Designing a helical minibinder for an Alistipes PepSY-like protein

Our target is a putative beta-lactamase-inhibitor-like, PepSY-like domain-containing protein from Alistipes, with this sequence: MKRFWIALLGAGLFATAAFAGGDEVPVRMHELPDAAKTLVKKYFHDIEVVSATMEKGVAPSYEVKLADGTKIDFDARGEWTDVERPGGVVPDGLIPQPILKFVAANYPGRHVRGVERDGRNHEITLDNGLELKFNRRFRLVETDH

We start from a minibinder of 63 residues: DNEEELQEIIKALKEIIEILYELEDSLDDDPNSNSPYIKRMKRYAFKIRKDAKELKEVLELQA

A model of the two together, with the target as the first chain:
Amino acid sequence: MKRFWIALLGAGLFATAAFAGGDEVPVRMHELPDAAKTLVKKYFHDIEVVSATMEKGVAPSYEVKLADGTKIDFDARGEWTDVERPGGVVPDGLIPQPILKFVAANYPGRHVRGVERDGRNHEITLDNGLELKFNRRFRLVETDH
Amino acid sequence: DNEEELQEIIKALKEIIEILYELEDSLDDDPNSNSPYIKRMKRYAFKIRKDAKELKEVLELQA
């Protein structure tokens, strides 16, 4: 059983509520939207969840951190918006096929360690830190270091 | 009433989001797409579209 709830609430009982200062609060996994839980189960079932948090705002957003350092952000409906795997590879199923083909063709031997999406637009981070921004037609429109 | 009005607002937000994608497409295809001026316009279009999407999501949670 995960003890991150016990550690977050028990050890930081008074300080957590007072410290947060911002709009970020710990949540339990069952409190996440169904789509977020489904994604974690589908792609990351082998990796222990370390924490889950909710950020308040115009609409809530959510973040899950895994034991291997993977971080996954979700929007209010539980649709993922950011997946980062500093020591790993983002599963191909999270990346549109045209972008996978582009990376294979133009950056052979590299792999994707991060993907962020906003609606139909995607930003890819390769293992060497290169950032590639794609529009909704999957055309590369910007590169950053 | 309230539910019908809510769905009409959601529909309008979807249309605004699509128009902003079309604008972004045009800016991406502009011969001067890398100029600071065009990049600034793309940034504004993106920000407006992101806010519209967020509002749409809030309203959908209420529906």

The site spans strands and loops of the target. It has a basic patch of Arg120, Arg136 and Arg137, an acidic pair in Glu116 and Asp118, and small nonpolar surfaces at Val141 and at Val58 and Ala59. The binder's first helix offers acidic side chains and a tyrosine to the basic patch, while its second helix runs past the target's Asp118, Asp75 and Val58. All structures and outcomes here are computed rather than measured, with each change in binding reflecting how a structure prediction model rates that mutant's interface.

We begin with E57Q, which leaves predicted affinity about the same. The binder's Glu57 sits near another negative charge, the target's Asp75. Glutamine replaces that pairing with a hydrogen bond and rests against the target's Asp75 and Arg77. The chemistry looks tidier, but the starting design remains the running best.

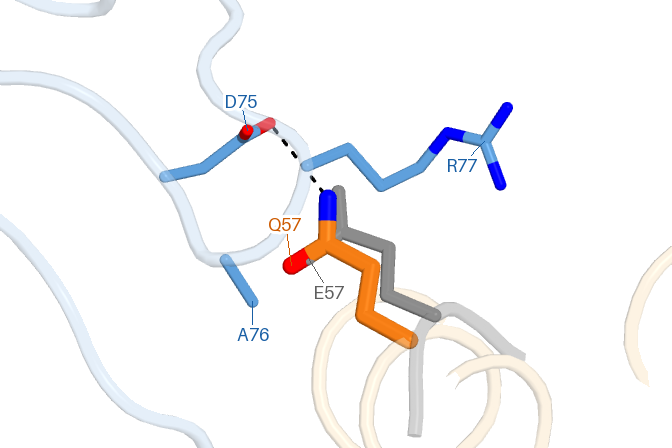
E57Q, with the old side chain in gray, the new one in orange, and the target's Asp75, Ala76 and Arg77 in blue. Only one of the repeated predictions is pictured each time, with dashes for its possible hydrogen bonds; the discussion ignores those that don't recur across predictions.

Next comes E18M, which is predicted to diminish binding greatly. Glu18, on the first helix, forms salt bridges with the target's Arg120 and Arg136. With methionine there, the model cannot place the binder with confidence. A likely reason is that an uncharged side chain cannot hold those arginines.

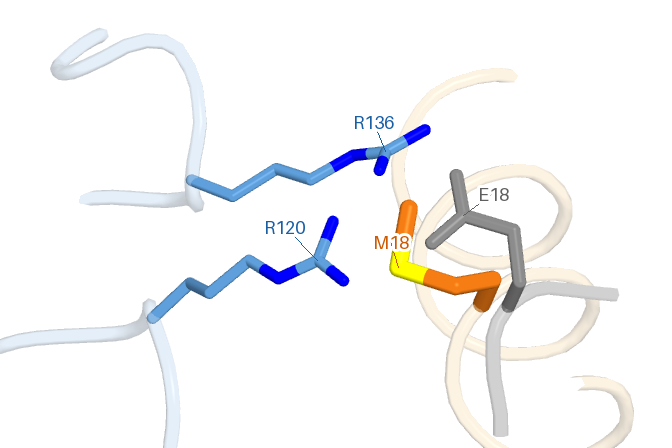
E18M, laid onto the earlier design's pose, with the target's Arg120 and Arg136.

The mutant E18W/Y21E/V58M is a far poorer predicted binder. It removes the Glu18 carboxylate along with Tyr21, which hydrogen bonds to the backbone of the target's Arg120 and lies against Arg120 and Arg136. It also lengthens the binder's Val58, which touches the target's own Val58 and Ala59. No reliable arrangement emerges, and we cannot divide the blame, though losing Glu18 may be enough.

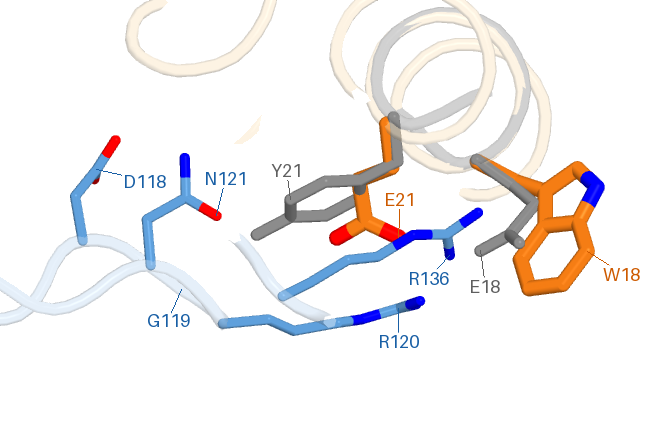
Y21E and E18W, laid onto the earlier pose, near the target's Asp118, Arg120 and Arg136.

With F46R, predicted affinity is higher. Phe46, on the second helix, leans on the target's Asp118, and an acidic neighborhood might suit arginine better than an aromatic ring. Yet the modelled Arg46 only comes close to the target's Lys133, another positive charge, so the contacts do not explain the gain. This mutant becomes the running best.

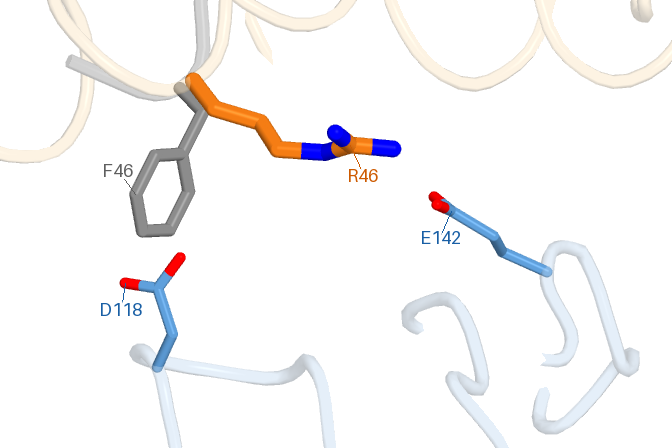
F46R, with the target's Asp118 and Glu142.

E18W/D29W/R49H is strongly disfavored by the calculation. Each replaced residue made salt bridges to the target: Glu18 to Arg120 and Arg136, Asp29 to Arg137 and Arg139, and Arg49 to Asp118. With rings in their place, the binder's position becomes uncertain. Lost charge pairing is a plausible cause, though no single mutation is isolated.

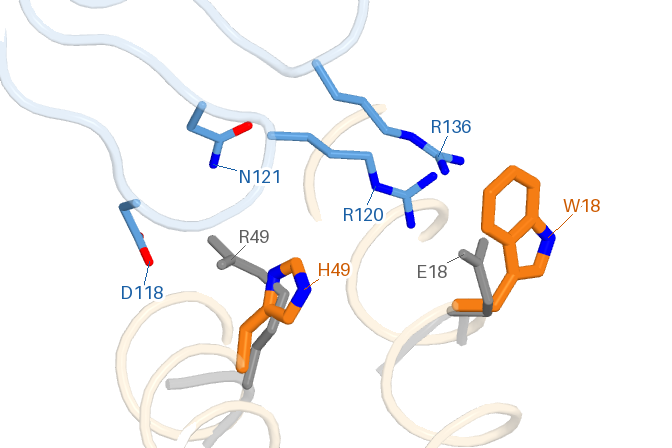
E18W and R49H, laid onto the earlier pose, with the target's Asp118, Arg120, Asn121 and Arg136.

Q7L makes no real difference to predicted binding. Neither glutamine nor leucine at this spot on the first helix keeps in touch with the target. The binder shifts, and its Asp28 gains a hydrogen bond involving backbone to the target's Arg139, but the mutation is not kept.

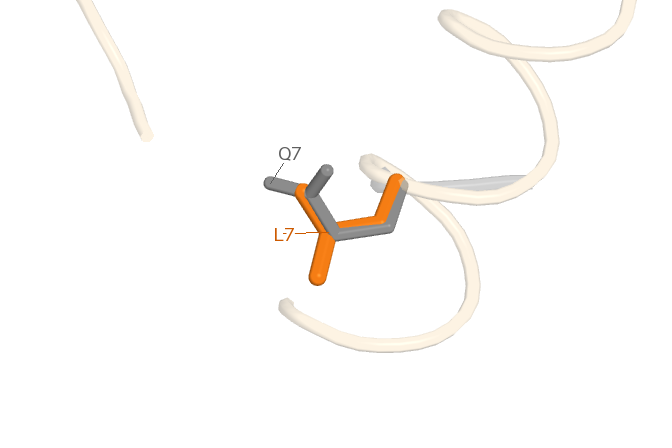
Q7L, with the old binder laid onto the new pose and no target residue near enough to draw.

For E22D, predicted affinity holds level. The binder's Glu22 only grazes the target's Arg136, whereas the shorter aspartate forms a salt bridge with it. Perhaps that adds little because the binder's Glu18 and Asp25 already pair with this arginine. Glu22 stays.

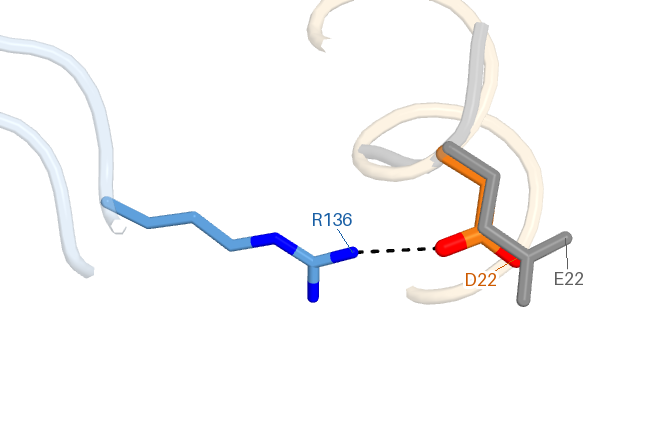
E22D, beside the target's Arg136.

E54K is neither favored nor disfavored by the calculation. The binder's Glu54 rests on the target's Val58, while the lysine just brushes Ala59. Elsewhere, the binder's Glu57 and Leu61 settle against the target's Ala59, and Glu57 hydrogen bonds to the target backbone at Ala76. These changes bring no net gain, and the running best stands.

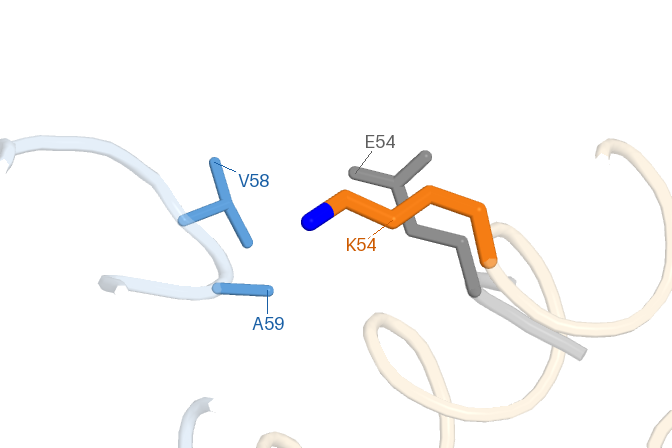
E54K, with the target's Val58 and Ala59.

The I19V mutant is about as likely to bind, by the model. Neither side chain makes a lasting contact with the target, and the first helix seems to tolerate the smaller residue. We keep Ile19.

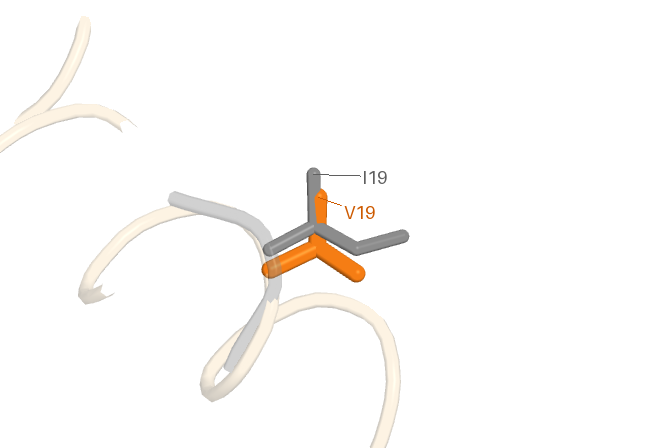
I19V, with no target residue close enough to be drawn.

D28Y/R40K/K53E is predicted to boost binding. The binder's Asp28 hydrogen bonds to the target's Asn135 and touches Val141, whereas tyrosine lies across Val141 and Glu142. Binder position 40 has no steady contact before or after. The binder's Lys53 only skims the target's Asp75 and Gly119, and the glutamate replacing it lands near Asp118, a like charge.

The whole binder also shifts. Its Arg46 gains a salt bridge to the target's Asp118, and its Glu57 a hydrogen bond to the backbone of Ala76. In exchange, the target's Arg137 loses its packing with Asp25 and its salt bridge with Asp29, and the binder's Lys50 stops pressing on Asp118. The broader ring or the new seating could be responsible, but we cannot separate the mutations. All three pass into the running best.

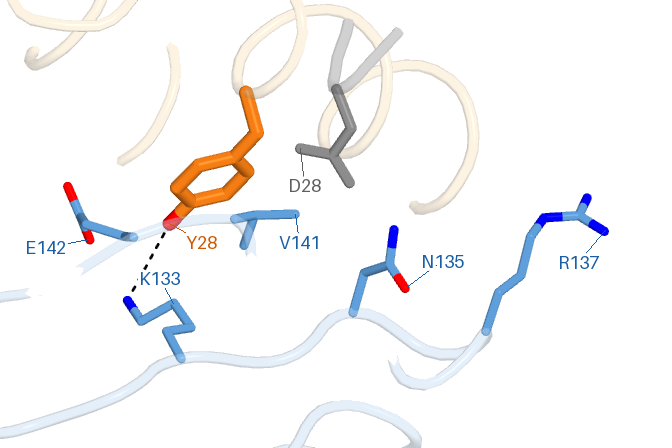
D28Y, among the target's Lys133, Asn135, Arg137, Val141 and Glu142.

On this background we try E18M again, and predicted affinity is far lower. The binder's Glu18 still bridges the target's Arg120 and Arg136, and without it the model again finds no convincing placement. The gains elsewhere apparently cannot cover for this carboxylate.

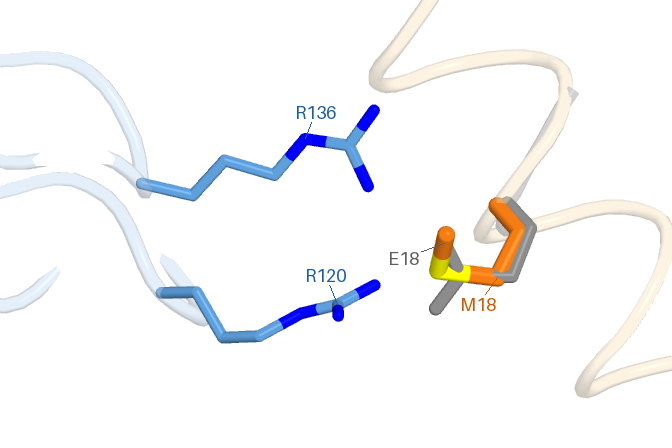
E18M, overlaid on the earlier design's pose, beside the target's Arg120 and Arg136.

K42I leaves predicted binding essentially unchanged. The binder's Lys42 forms a salt bridge with the target's Glu142. Isoleucine makes no lasting contact, and the binder's Tyr28 also comes away from Glu142. Those contacts seem dispensable here, but nothing is gained, so lysine stays.

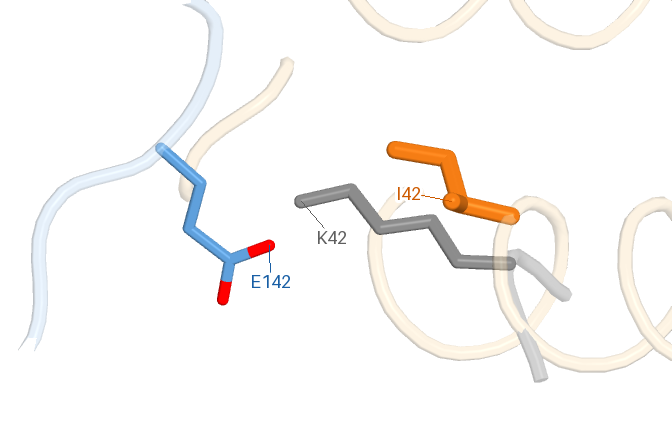
K42I, with the target's Glu142.

Y21F gives a poorer predicted binder. Phenylalanine keeps the ring against the target's Arg120 and Arg136 and also touches Gly119 and Asn121, while the binder's Glu54 and Glu57 pick up packing elsewhere. But without the hydroxyl, the hydrogen bond to the backbone of Arg120 is gone. That bond appears to be worth more than the added surface, and we keep Tyr21.

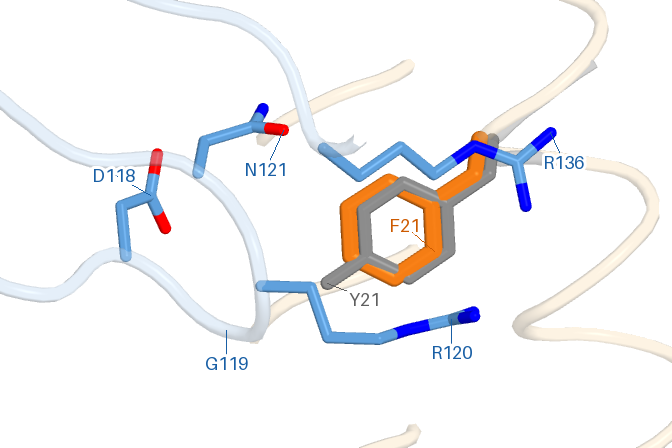
Y21F, with the old binder laid onto the new pose, near the target's Gly119, Arg120, Asn121 and Arg136.

V58A is favored by the calculation. Near the end of the second helix, alanine touches the target's Val58 just as valine did. The new contacts lie elsewhere: the binder's Arg46 forms a salt bridge with the target's Glu116, and its Glu54 and Glu57 meet the target's Val58 and Ala59, respectively. A smaller side chain may let the helix sit more snugly against this loop. We carry V58A forward.

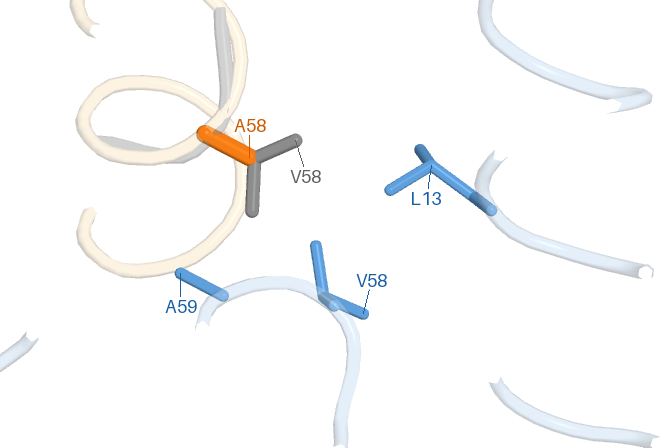
V58A, with the old binder laid onto the new pose, and the target's Leu13, Val58 and Ala59.

Now we return to E54K, and predicted affinity is higher. Where glutamate touches only the target's Val58, lysine lies along Val58 and Ala59 and hydrogen bonds to the backbone of Ala59. Its hydrocarbon stem suits the nonpolar side chains, and its amine suits a backbone carbonyl. Meanwhile, the binder's Asp29 loses its salt bridge to the target's Arg139. This mutation was neutral earlier, so the intervening changes have probably brought the loop within better reach. It joins the running best.

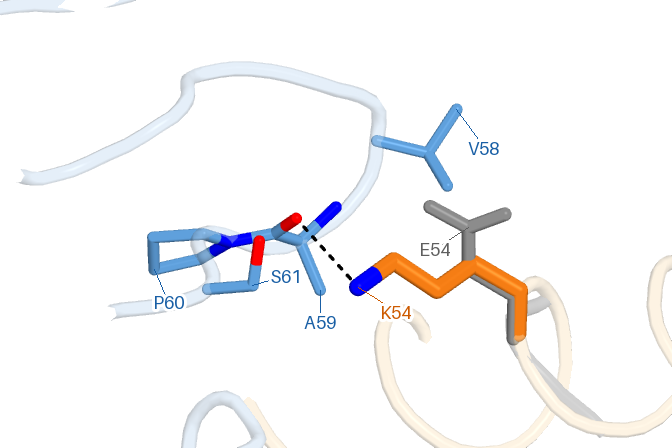
E54K, with the target's Val58, Ala59, Pro60 and Ser61.

With E3R, predicted affinity stays where it was. This reverses a charge near the binder's amino terminus, where neither residue engages the target steadily. The running best is unchanged.

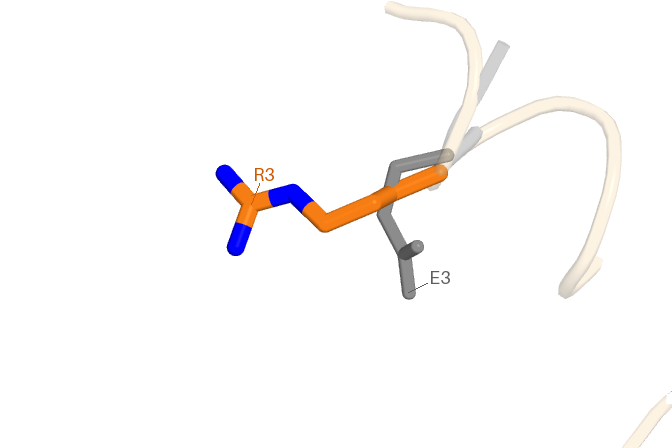
E3R, with the old binder laid onto the new pose and no target residue within drawing range.

The K42Y mutant is much less likely to bind, by the model. The salt bridge to the target's Glu142 gives way to a glancing contact with Asn121. The binder's Lys50 gains packing against the target's Asp118, but its Glu22 loses a salt bridge to Arg136, and its Tyr28 loses both a hydrogen bond and packing with the target's Lys133. Isoleucine gave up the Glu142 bridge harmlessly, albeit on an earlier background, so the likelier trouble is the bulky ring disturbing other contacts. Lys42 stays.

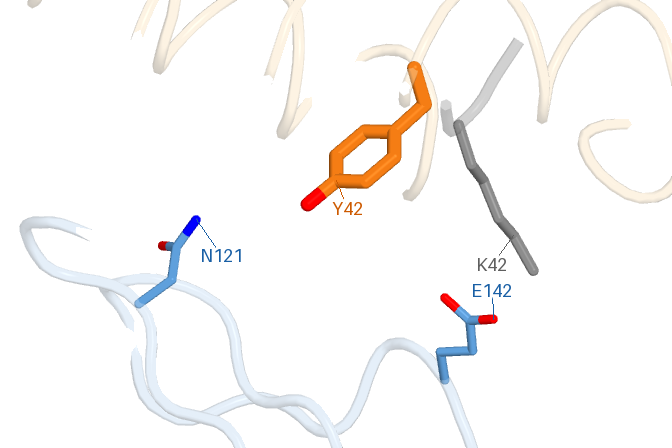
K42Y, with the target's Asn121 and Glu142.

K50R is a comparable predicted binder. The binder's Lys50 already pairs with the target's Asp118. Arginine keeps that bridge, rests against Asp118 and reaches Glu116 too. The binder's Arg46 serves both acids already, which may leave little to gain, and the mutation is not kept.

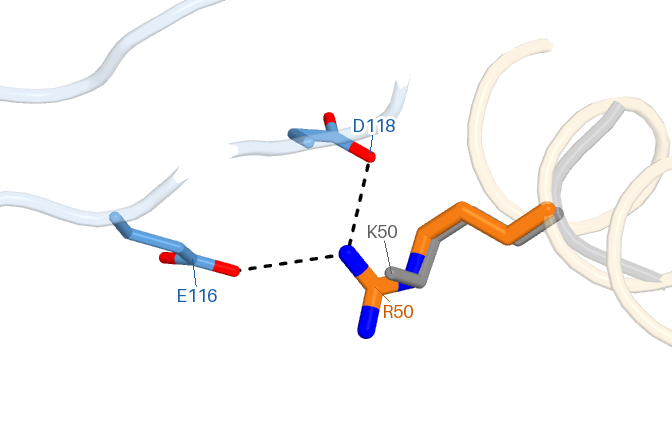
K50R, with the target's Glu116 and Asp118.

R43A has no appreciable effect on predicted affinity. Neither arginine nor alanine at this position on the second helix holds a contact with the target, so the running best stands.

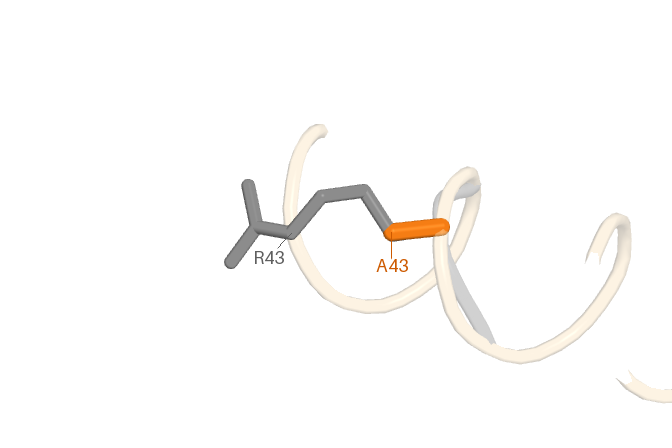
R43A, with no target residue near enough to show.

The best design overall carries D28Y/R40K/F46R/K53E/E54K/V58A. It is a far better predicted binder than the start, and the model is confident of its interface. Here is its sequence: DNEEELQEIIKALKEIIEILYELEDSLYDDPNSNSPYIKKMKRYARKIRKDAEKLKEALELQA

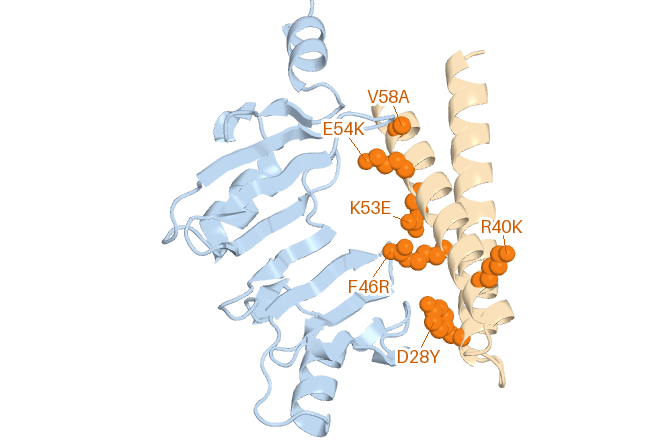
The whole final complex, with the target in pale blue, the binder in pale orange, and the side chains that differ from the start as orange spheres.

So what does this target want from a binder? On the first helix, the predictions favor acids facing the target's arginines. Glu18 has the clearest support, pairing with Arg120 and Arg136, with Glu22 and Asp25 alongside it. Binder position 21 does better with tyrosine than phenylalanine, probably because the hydroxyl reaches the target's backbone. The binder's Tyr28 covers the target's Lys133, Val141 and Glu142, though its own contribution was never isolated.

On the second helix, the predictions favor positive charge opposite the target's Glu116 and Asp118, with arginine at position 46 joining Arg49 and Lys50. Beside the target's Val58 and Ala59, they favor a small residue at binder position 58 and, with the other changes in place, lysine at 54. The binder's Glu57, Glu60 and Leu61 complete the interface around the target's Ala76 and Arg77.

The predictions argue against replacing Glu18 with a nonpolar residue, stripping the hydroxyl from Tyr21, or putting tyrosine at binder position 42. They offer little reward for changing residues away from the interface, or for adding salt bridges to target charges that already have partners.